Designing a minibinder against a DUF1653 domain-containing protein

The target is a DUF1653 domain-containing protein from Eubacteriales, and the sequence shown may be just one domain of it. Its binding site is built mostly from strands and their neighbouring loops, with hydrophobic and aromatic side chains set among charged ones.

Target sequence: MVRIPKANEVYKHFKGNLYQVMTVAEHSETGEELVIYQALYGEGKVYARPLADFCAVLDKGKYPDAAQEHRFELQEPEEMTLDPMVLEFLDADNCEDRLNILSALKHRITDDMINTMAVACDVEVPEGRIEDRYYSLKNCLLTKKKFEGSRLR

Starting binder, 90 residues: SPEKLLVFIYDKKLTEEDPDEIEIVNIIESDNVEEILKEVKEFLEENDPEDLGIVVAPDSEELKEELEELKERVKELVEEIKEERKEENQ

Modelled complex:
């Protein structure tokens, strides 16, 4: 039994090119399942392969220098892996620790990091330049820190 | 968008740089089976169905009844057009 590719997953072909799965489809005459996928290069052409062939272990006798075990290998989306310091931010118990972590991230912070941290803090950070968004989040945390002390009394 | 049926059409005669890859030459999508069948029929009138492969998607519980209808009607349409071509060649 093979793992079924899912729509929007990205796979790397053993020759190096990237493809995105559109769906698994059924042949109207034969009932055979095919994976439908789009090249993430060139004109973005769309291709199909039988499901078993798409999921096949690569014939190392035919391709002895290939590094991959399978013809296509699933690539993990970068956004599914959180930065370790973003994880520390999420786990922090107070605004002071969150501010320290946020300041440490300044030089490499991304929109995705800001989005994740803003949701965790239940604050809204408007769209815009990354620097402006960073300071907007920081100011929200500074305000929360001020009132956090009042509540702990 | 959430609930669309898909038909992909490939040309059996196309032999490209990688013979293990099938190139899709037409993609038809709609939430309406009748619209898909109309477009499939129009494509098949301009292209010999013996030269084509047709695949249908997605296999989902939300569209299960529509997908089964699509599978059957595409199969029937392809056979009808193949039969018409046999009669024209007599």

All structures and binding outcomes here are computational estimates, and none has been measured. Each round makes its substitutions in the running best, initially the starting binder, and is compared with it. Substitutions always refer to the binder.

1. Binder loop residue Asp20 only grazes target Arg49 and Asp53. What does p.Asp20Val do? Prediction: It is neutral and is not kept. Valine rests against target Pro50, but binder Asp18 loses its salt bridge to target Arg49 and binder Glu21 its hydrogen bond to target Tyr37. Gain and losses may cancel.

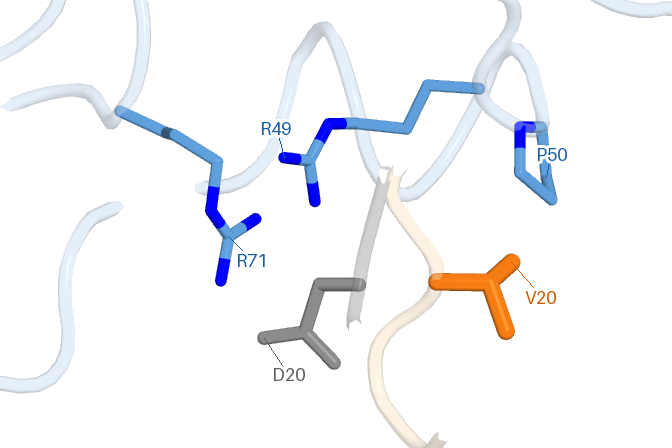
Binder p.Asp20Val near target Arg49, Pro50 and Arg71, with the old side chain gray, the new one orange and target residues blue. The close-ups each come from a single predicted structure, whose polar contacts are dashed; the discussion ignores those that don't recur across predictions.

2. Binder strand residue Tyr10 lies against target His27 and hydrogen-bonds to it, while binder loop residue Ile24 pairs its backbone with target Val46 and contacts Val46 and Tyr47. How does p.Tyr10Arg + p.Ile24Ala fare? Prediction: It ranks far worse and is dropped. The model finds no reliable binding arrangement. Losing an aromatic ring and a hydrophobic anchor probably removes too much packing, though the blame cannot be apportioned.

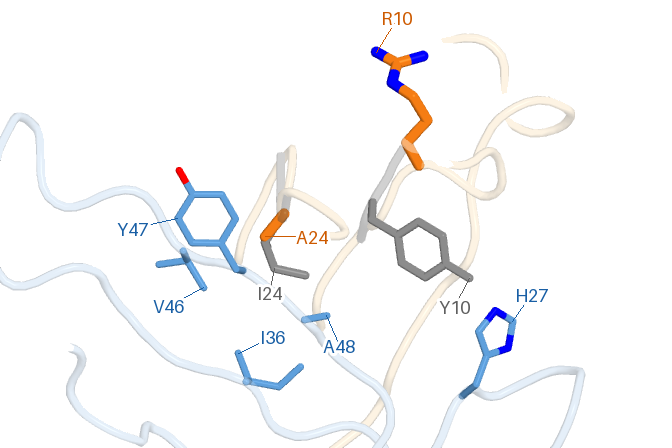
Binder p.Tyr10Arg + p.Ile24Ala, with target His27, Ile36, Val46, Tyr47 and Ala48.

3. Binder loop residue Glu21 hydrogen-bonds to target Tyr37 and leans on Tyr47. What follows from p.Glu21Ile? Prediction: The ranking holds level, and glutamate stays. Isoleucine keeps the Tyr47 contact without the hydrogen bond, and binder Lys82 loses its salt bridge to target Glu29. Neither polar link seems essential.

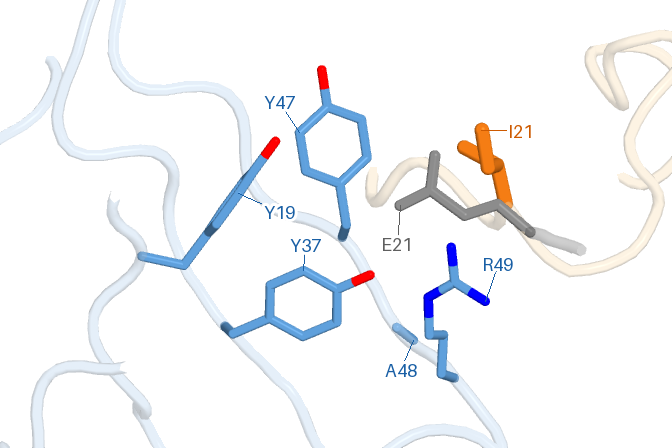
Binder p.Glu21Ile, with target Tyr37, Tyr47 and Arg49.

4. Lys71, in the binder's second helix, lies along target Glu26 and forms a salt bridge with it. Does p.Lys71Arg matter? Prediction: The modelled interface is about as good, so lysine remains. Arginine instead hydrogen-bonds to the backbone of target His27 and touches Ser28, apparently an even trade.

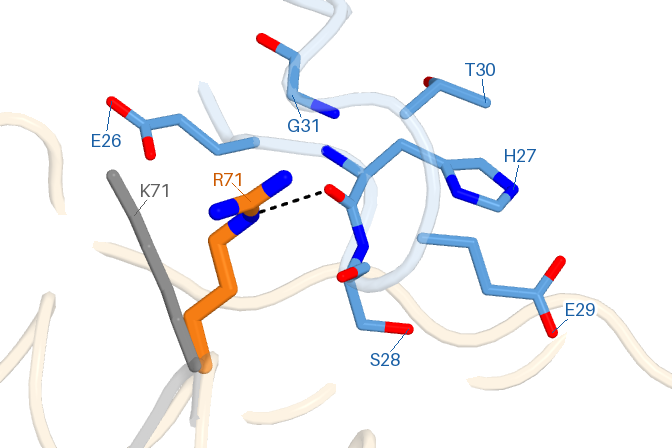
Binder p.Lys71Arg near target Glu26, His27 and Ser28, with the old binder overlaid on the new pose.

5. In the same binder helix, Lys82 forms a salt bridge with target Glu29. What about p.Lys82Arg? Prediction: This too is neutral and is set aside. Arginine makes the same bridge, suggesting that either positive side chain serves.

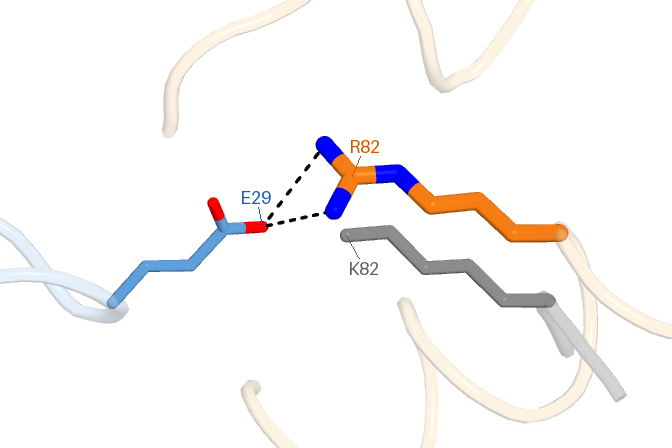
Binder p.Lys82Arg, with target Glu29.

6. Binder loop residue Glu23 forms a salt bridge with target Lys45 and rests on Tyr47. What is the effect of p.Glu23Gln? Prediction: The design ranks much the same and is not adopted. Glutamine, similar in size but uncharged, retains only the Tyr47 contact, so the bridge appears dispensable.

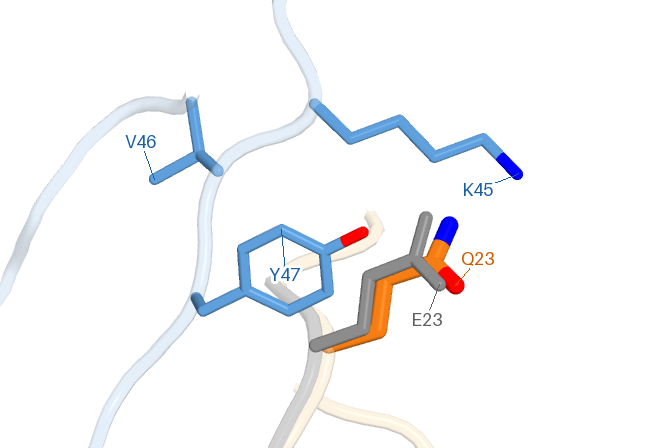
Binder p.Glu23Gln near target Lys45, Val46 and Tyr47, with the old binder overlaid on the new pose.

7. Phe8, on the binder's first strand, sits against target Met22, Thr23 and Ile36. How does p.Phe8Tyr compare? Prediction: It is less likely to bind, by the model, and phenylalanine stays. Tyrosine keeps Thr23 and Ile36 but loses Met22, and a new salt bridge from binder Lys4 to target Glu131 does not compensate. The added hydroxyl probably suits this largely nonpolar patch poorly.

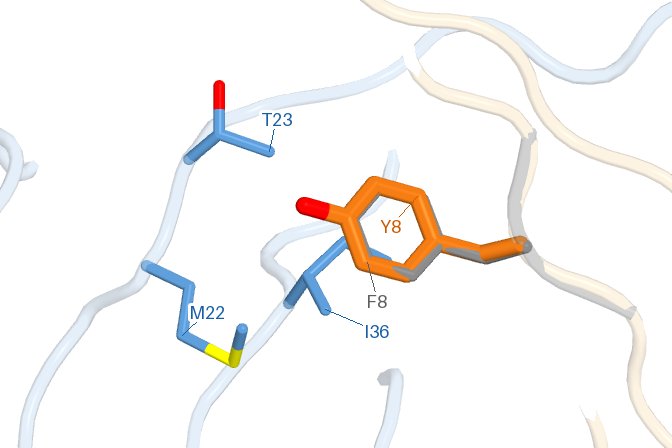
Binder p.Phe8Tyr near target Met22, Thr23 and Ile36, with the old binder overlaid on the new pose.

8. Neither binder loop residue Asp48 nor Leu67, in the binder's second helix, touches the target consistently. What comes of p.Asp48Asn + p.Leu67Tyr? Prediction: The pair is beneficial and becomes the running best. Asn48 still makes no lasting contact, whereas Tyr67 hydrogen-bonds to target Glu26. That bond is a plausible contributor, but neither substitution is tried alone, so neither can claim the credit.

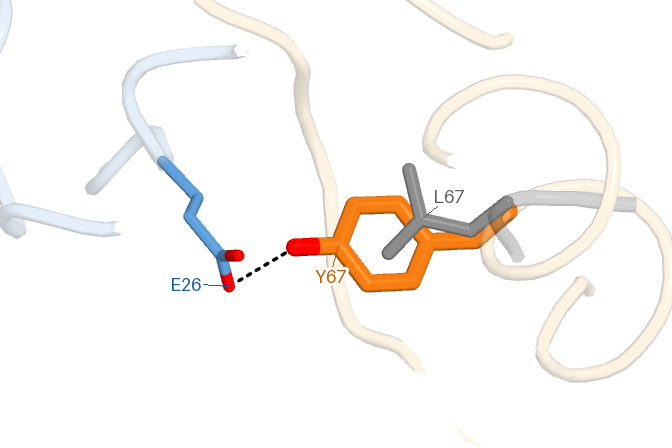
Binder p.Leu67Tyr, with target Glu26.

9. Binder Phe8 covers target Met22, Thr23 and Ile36, and Ile27, on the binder's second strand, contacts target Val46. Where does p.Phe8Ile + p.Ile27Lys rank? Prediction: It ranks far worse and is discarded. Ile8 reaches only Ile36, and Lys27 leaves Val46 and merely brushes Met22. Contacts from binder Asp20 to target Asp53 and binder Glu23 to target Tyr47 also disappear. A smaller side chain and a new charge may both disrupt hydrophobic packing, but their effects cannot be separated.

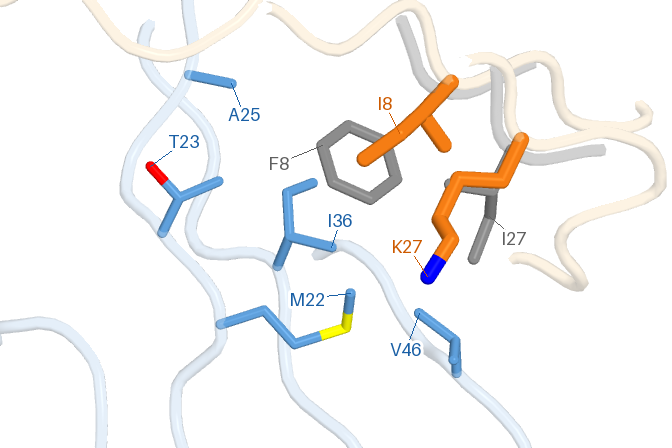
Binder p.Phe8Ile + p.Ile27Lys, with target Met22, Thr23, Ile36 and Val46.

10. In the running best, binder Glu21 rests on target Tyr47. What does p.Glu21Leu bring? Prediction: The ranking hardly moves, and glutamate is retained. Leucine touches Tyr47 as isoleucine did, suggesting a tolerant position. Binder Tyr67 loses its hydrogen bond to target Glu26, a caution against attributing too much to that bond.

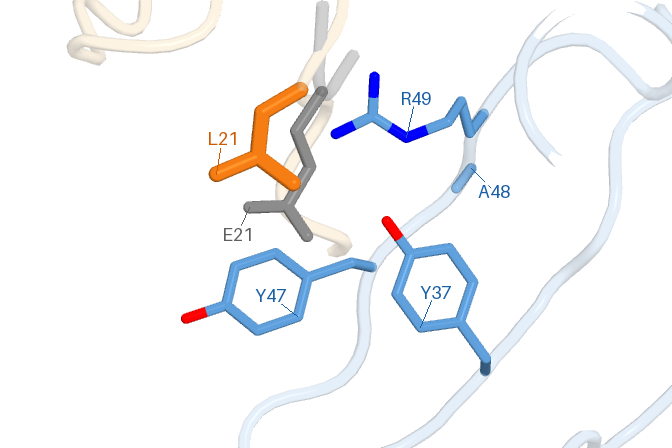
Binder p.Glu21Leu, with target Tyr37, Tyr47 and Arg49.

11. Binder Glu23 still bridges to target Lys45 and contacts Tyr47. How does p.Glu23Asp perform? Prediction: It is deleterious and is not kept. Aspartate touches Tyr47 but makes no bridge. Glutamine lost the bridge without penalty, so the likelier problem is a shorter side chain holding an unpaired charge beside the aromatic ring.

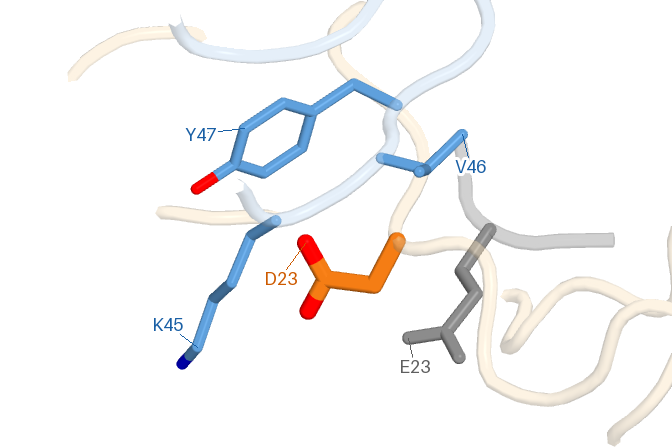
Binder p.Glu23Asp, with target Lys45, Val46 and Tyr47.

12. Starting again from binder Glu23, with its links to target Lys45 and Tyr47, what does p.Glu23Val do? Prediction: The modelled interface improves, giving a new running best. Valine gives up the bridge and sits on Tyr47, which binder Glu16 now touches as well. Taken with glutamine and aspartate, this suggests that nonpolar contact with the ring matters more here than charge pairing.

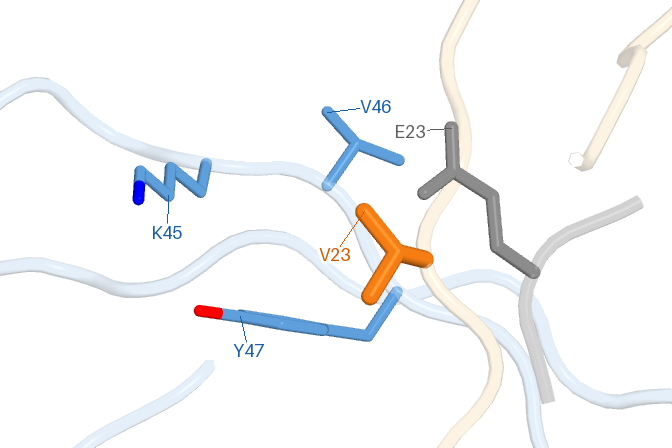
Binder p.Glu23Val, with target Lys45, Val46 and Tyr47.

13. Binder Ile24 pairs its backbone with target Val46 and now contacts Val46, Tyr47 and Ala48. What results from p.Ile24Leu? Prediction: The modelled interface deteriorates sharply, and isoleucine stays. Leucine preserves the backbone pairing and Val46 contact but loses Tyr47 and Ala48, while binder Phe8 gains target Ala25. The two side chains are isomers, so shape is the likely cause: isoleucine branches nearer the backbone, which may fit this surface and favor an extended chain.

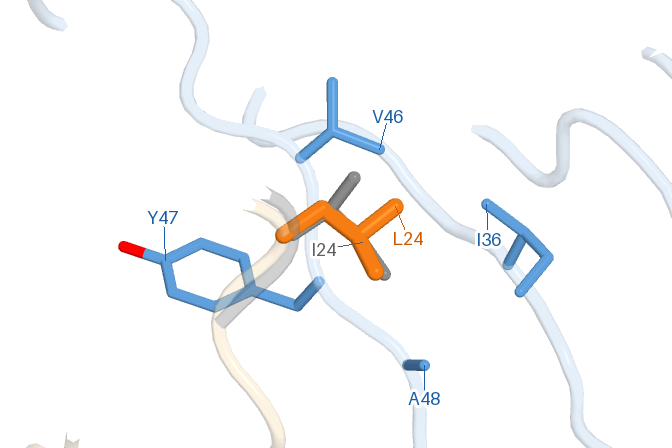
Binder p.Ile24Leu, with target Ile36, Val46, Tyr47 and Ala48.

14. Binder Asp20 now lies close to target Asp53, another negative charge. What happens with p.Asp20Ile? Prediction: It is neutral and is not carried forward. Isoleucine removes the like-charge pairing and contacts target Arg49, Pro50 and Asp53. These contacts do not explain the unchanged rank, although valine was also neutral here.

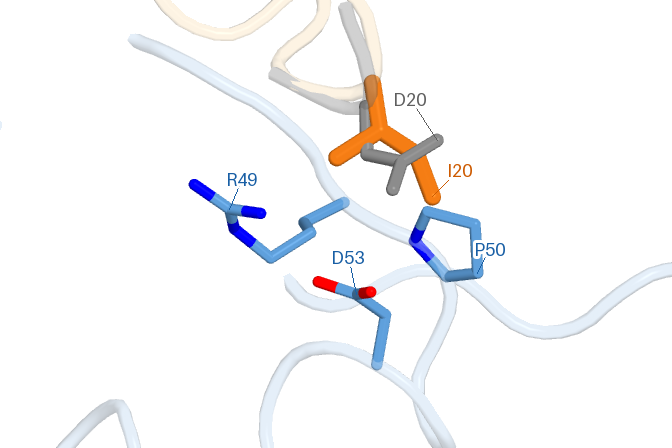
Binder p.Asp20Ile, with target Arg49, Pro50 and Asp53.

15. Binder loop residue Glu16 touches target Tyr47. How does p.Glu16Arg rank? Prediction: It comes out about level, so glutamate remains. Arginine keeps the contact and adds a hydrogen bond to Tyr47. That bond may do little more than replace one to water.

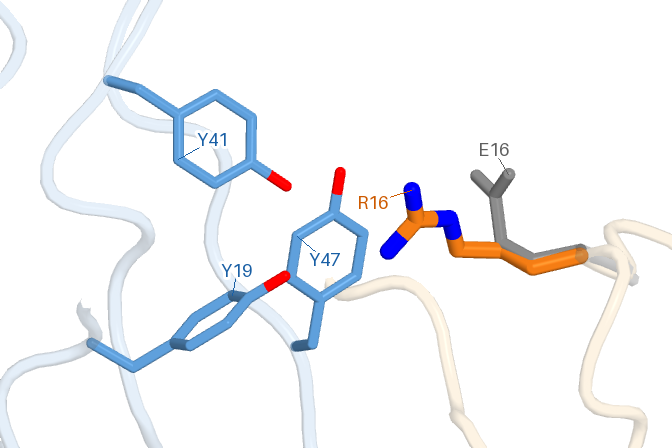
Binder p.Glu16Arg, with target Tyr19, Tyr41 and Tyr47.

16. Binder loop residue Ile22 meets target Ala48 through both side-chain packing and a backbone hydrogen bond. What does p.Ile22Pro change? Prediction: The design ranks worse and is dropped. The backbone bond survives, but the packing goes, as do contacts from binder Ile27 to target Val46 and binder Ala57 to target Thr23. Binder Tyr10, Asp18 and Pro19 gain target Leu34, His13 and Tyr19, respectively. Proline's small, rigid ring probably leaves Ala48 less covered and shifts the loop.

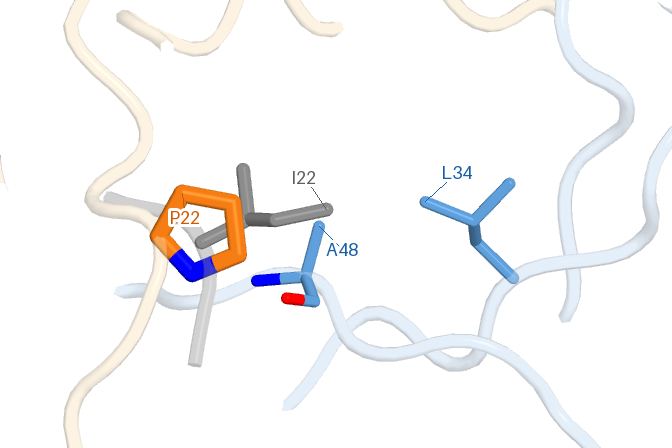
Binder p.Ile22Pro, with target Leu34 and Ala48.

17. Binder Tyr67 hydrogen-bonds to target Glu26. What is the outcome of p.Tyr67Arg? Prediction: Binding becomes less likely, by the model, and tyrosine is retained. Arginine does form a salt bridge with Glu26, so contacts alone do not explain the decline. Its flexibility may be costly, or its charge redundant with binder Lys71, which also faces Glu26.

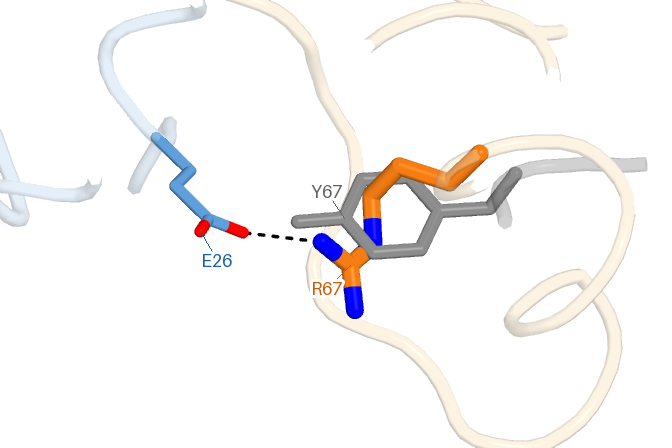
Binder p.Tyr67Arg, with target Glu26.

18. Binder Ile22 packs against target Ala48 and bonds to its backbone. How does p.Ile22Leu fare? Prediction: It is beneficial and becomes the running best. Leucine makes the same contacts, leaving the gain unexplained, though a subtly closer fit is possible. The same swap was strongly deleterious in the model at binder position 24, so its effect depends on the surroundings.

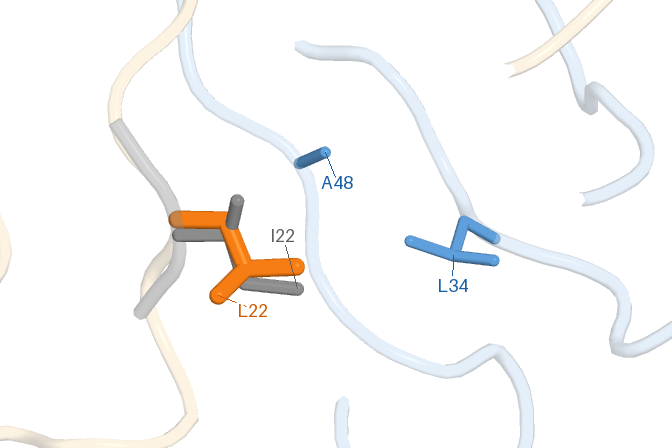
Binder p.Ile22Leu, with target Leu34 and Ala48.

The best design overall carries p.Ile22Leu + p.Glu23Val + p.Asp48Asn + p.Leu67Tyr. It ranks far better than the starting binder, and its interface is predicted with confidence.

Final binder: SPEKLLVFIYDKKLTEEDPDELVIVNIIESDNVEEILKEVKEFLEENNPEDLGIVVAPDSEELKEEYEELKERVKELVEEIKEERKEENQ

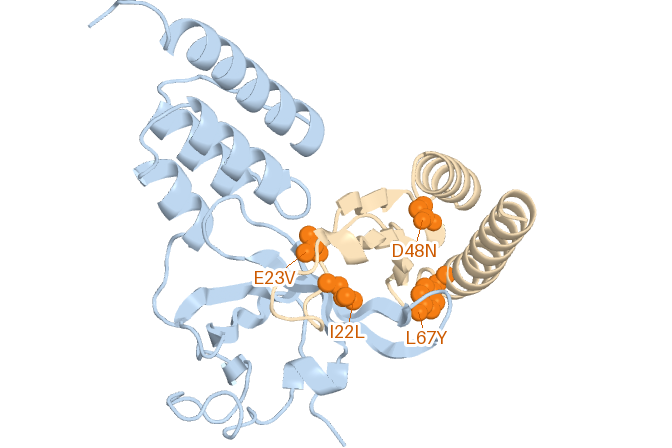
The whole final complex, with the target pale blue, the binder pale orange and side chains that differ from the start as orange spheres.

The predictions favor a binder that pairs its backbone with two stretches of the target and surrounds them with well-fitted hydrophobic side chains. Binder positions 22 and 24 bond to target Ala48 and Val46. Leucine is preferred at 22, nonpolar valine at 23 against target Tyr47, and isoleucine at 24. Binder Ile54 and Val56 bond to target Ser28 and Glu26, with binder Val55 packed between them, though this strand is never varied.

Around these anchors, the model favors phenylalanine at binder position 8 and tyrosine over arginine at 67. Binder Tyr10 and Ile27 are prudent to keep, although each is changed only as part of a pair. Lysine and arginine serve about equally at binder positions 71 and 82, and positions 16, 20 and 21 tolerate the substitutions tried without gaining from them. The predictions argue against tyrosine at binder position 8, proline at 22, aspartate at 23 and leucine at 24, and against assuming that an extra salt bridge or hydrogen bond will improve a design.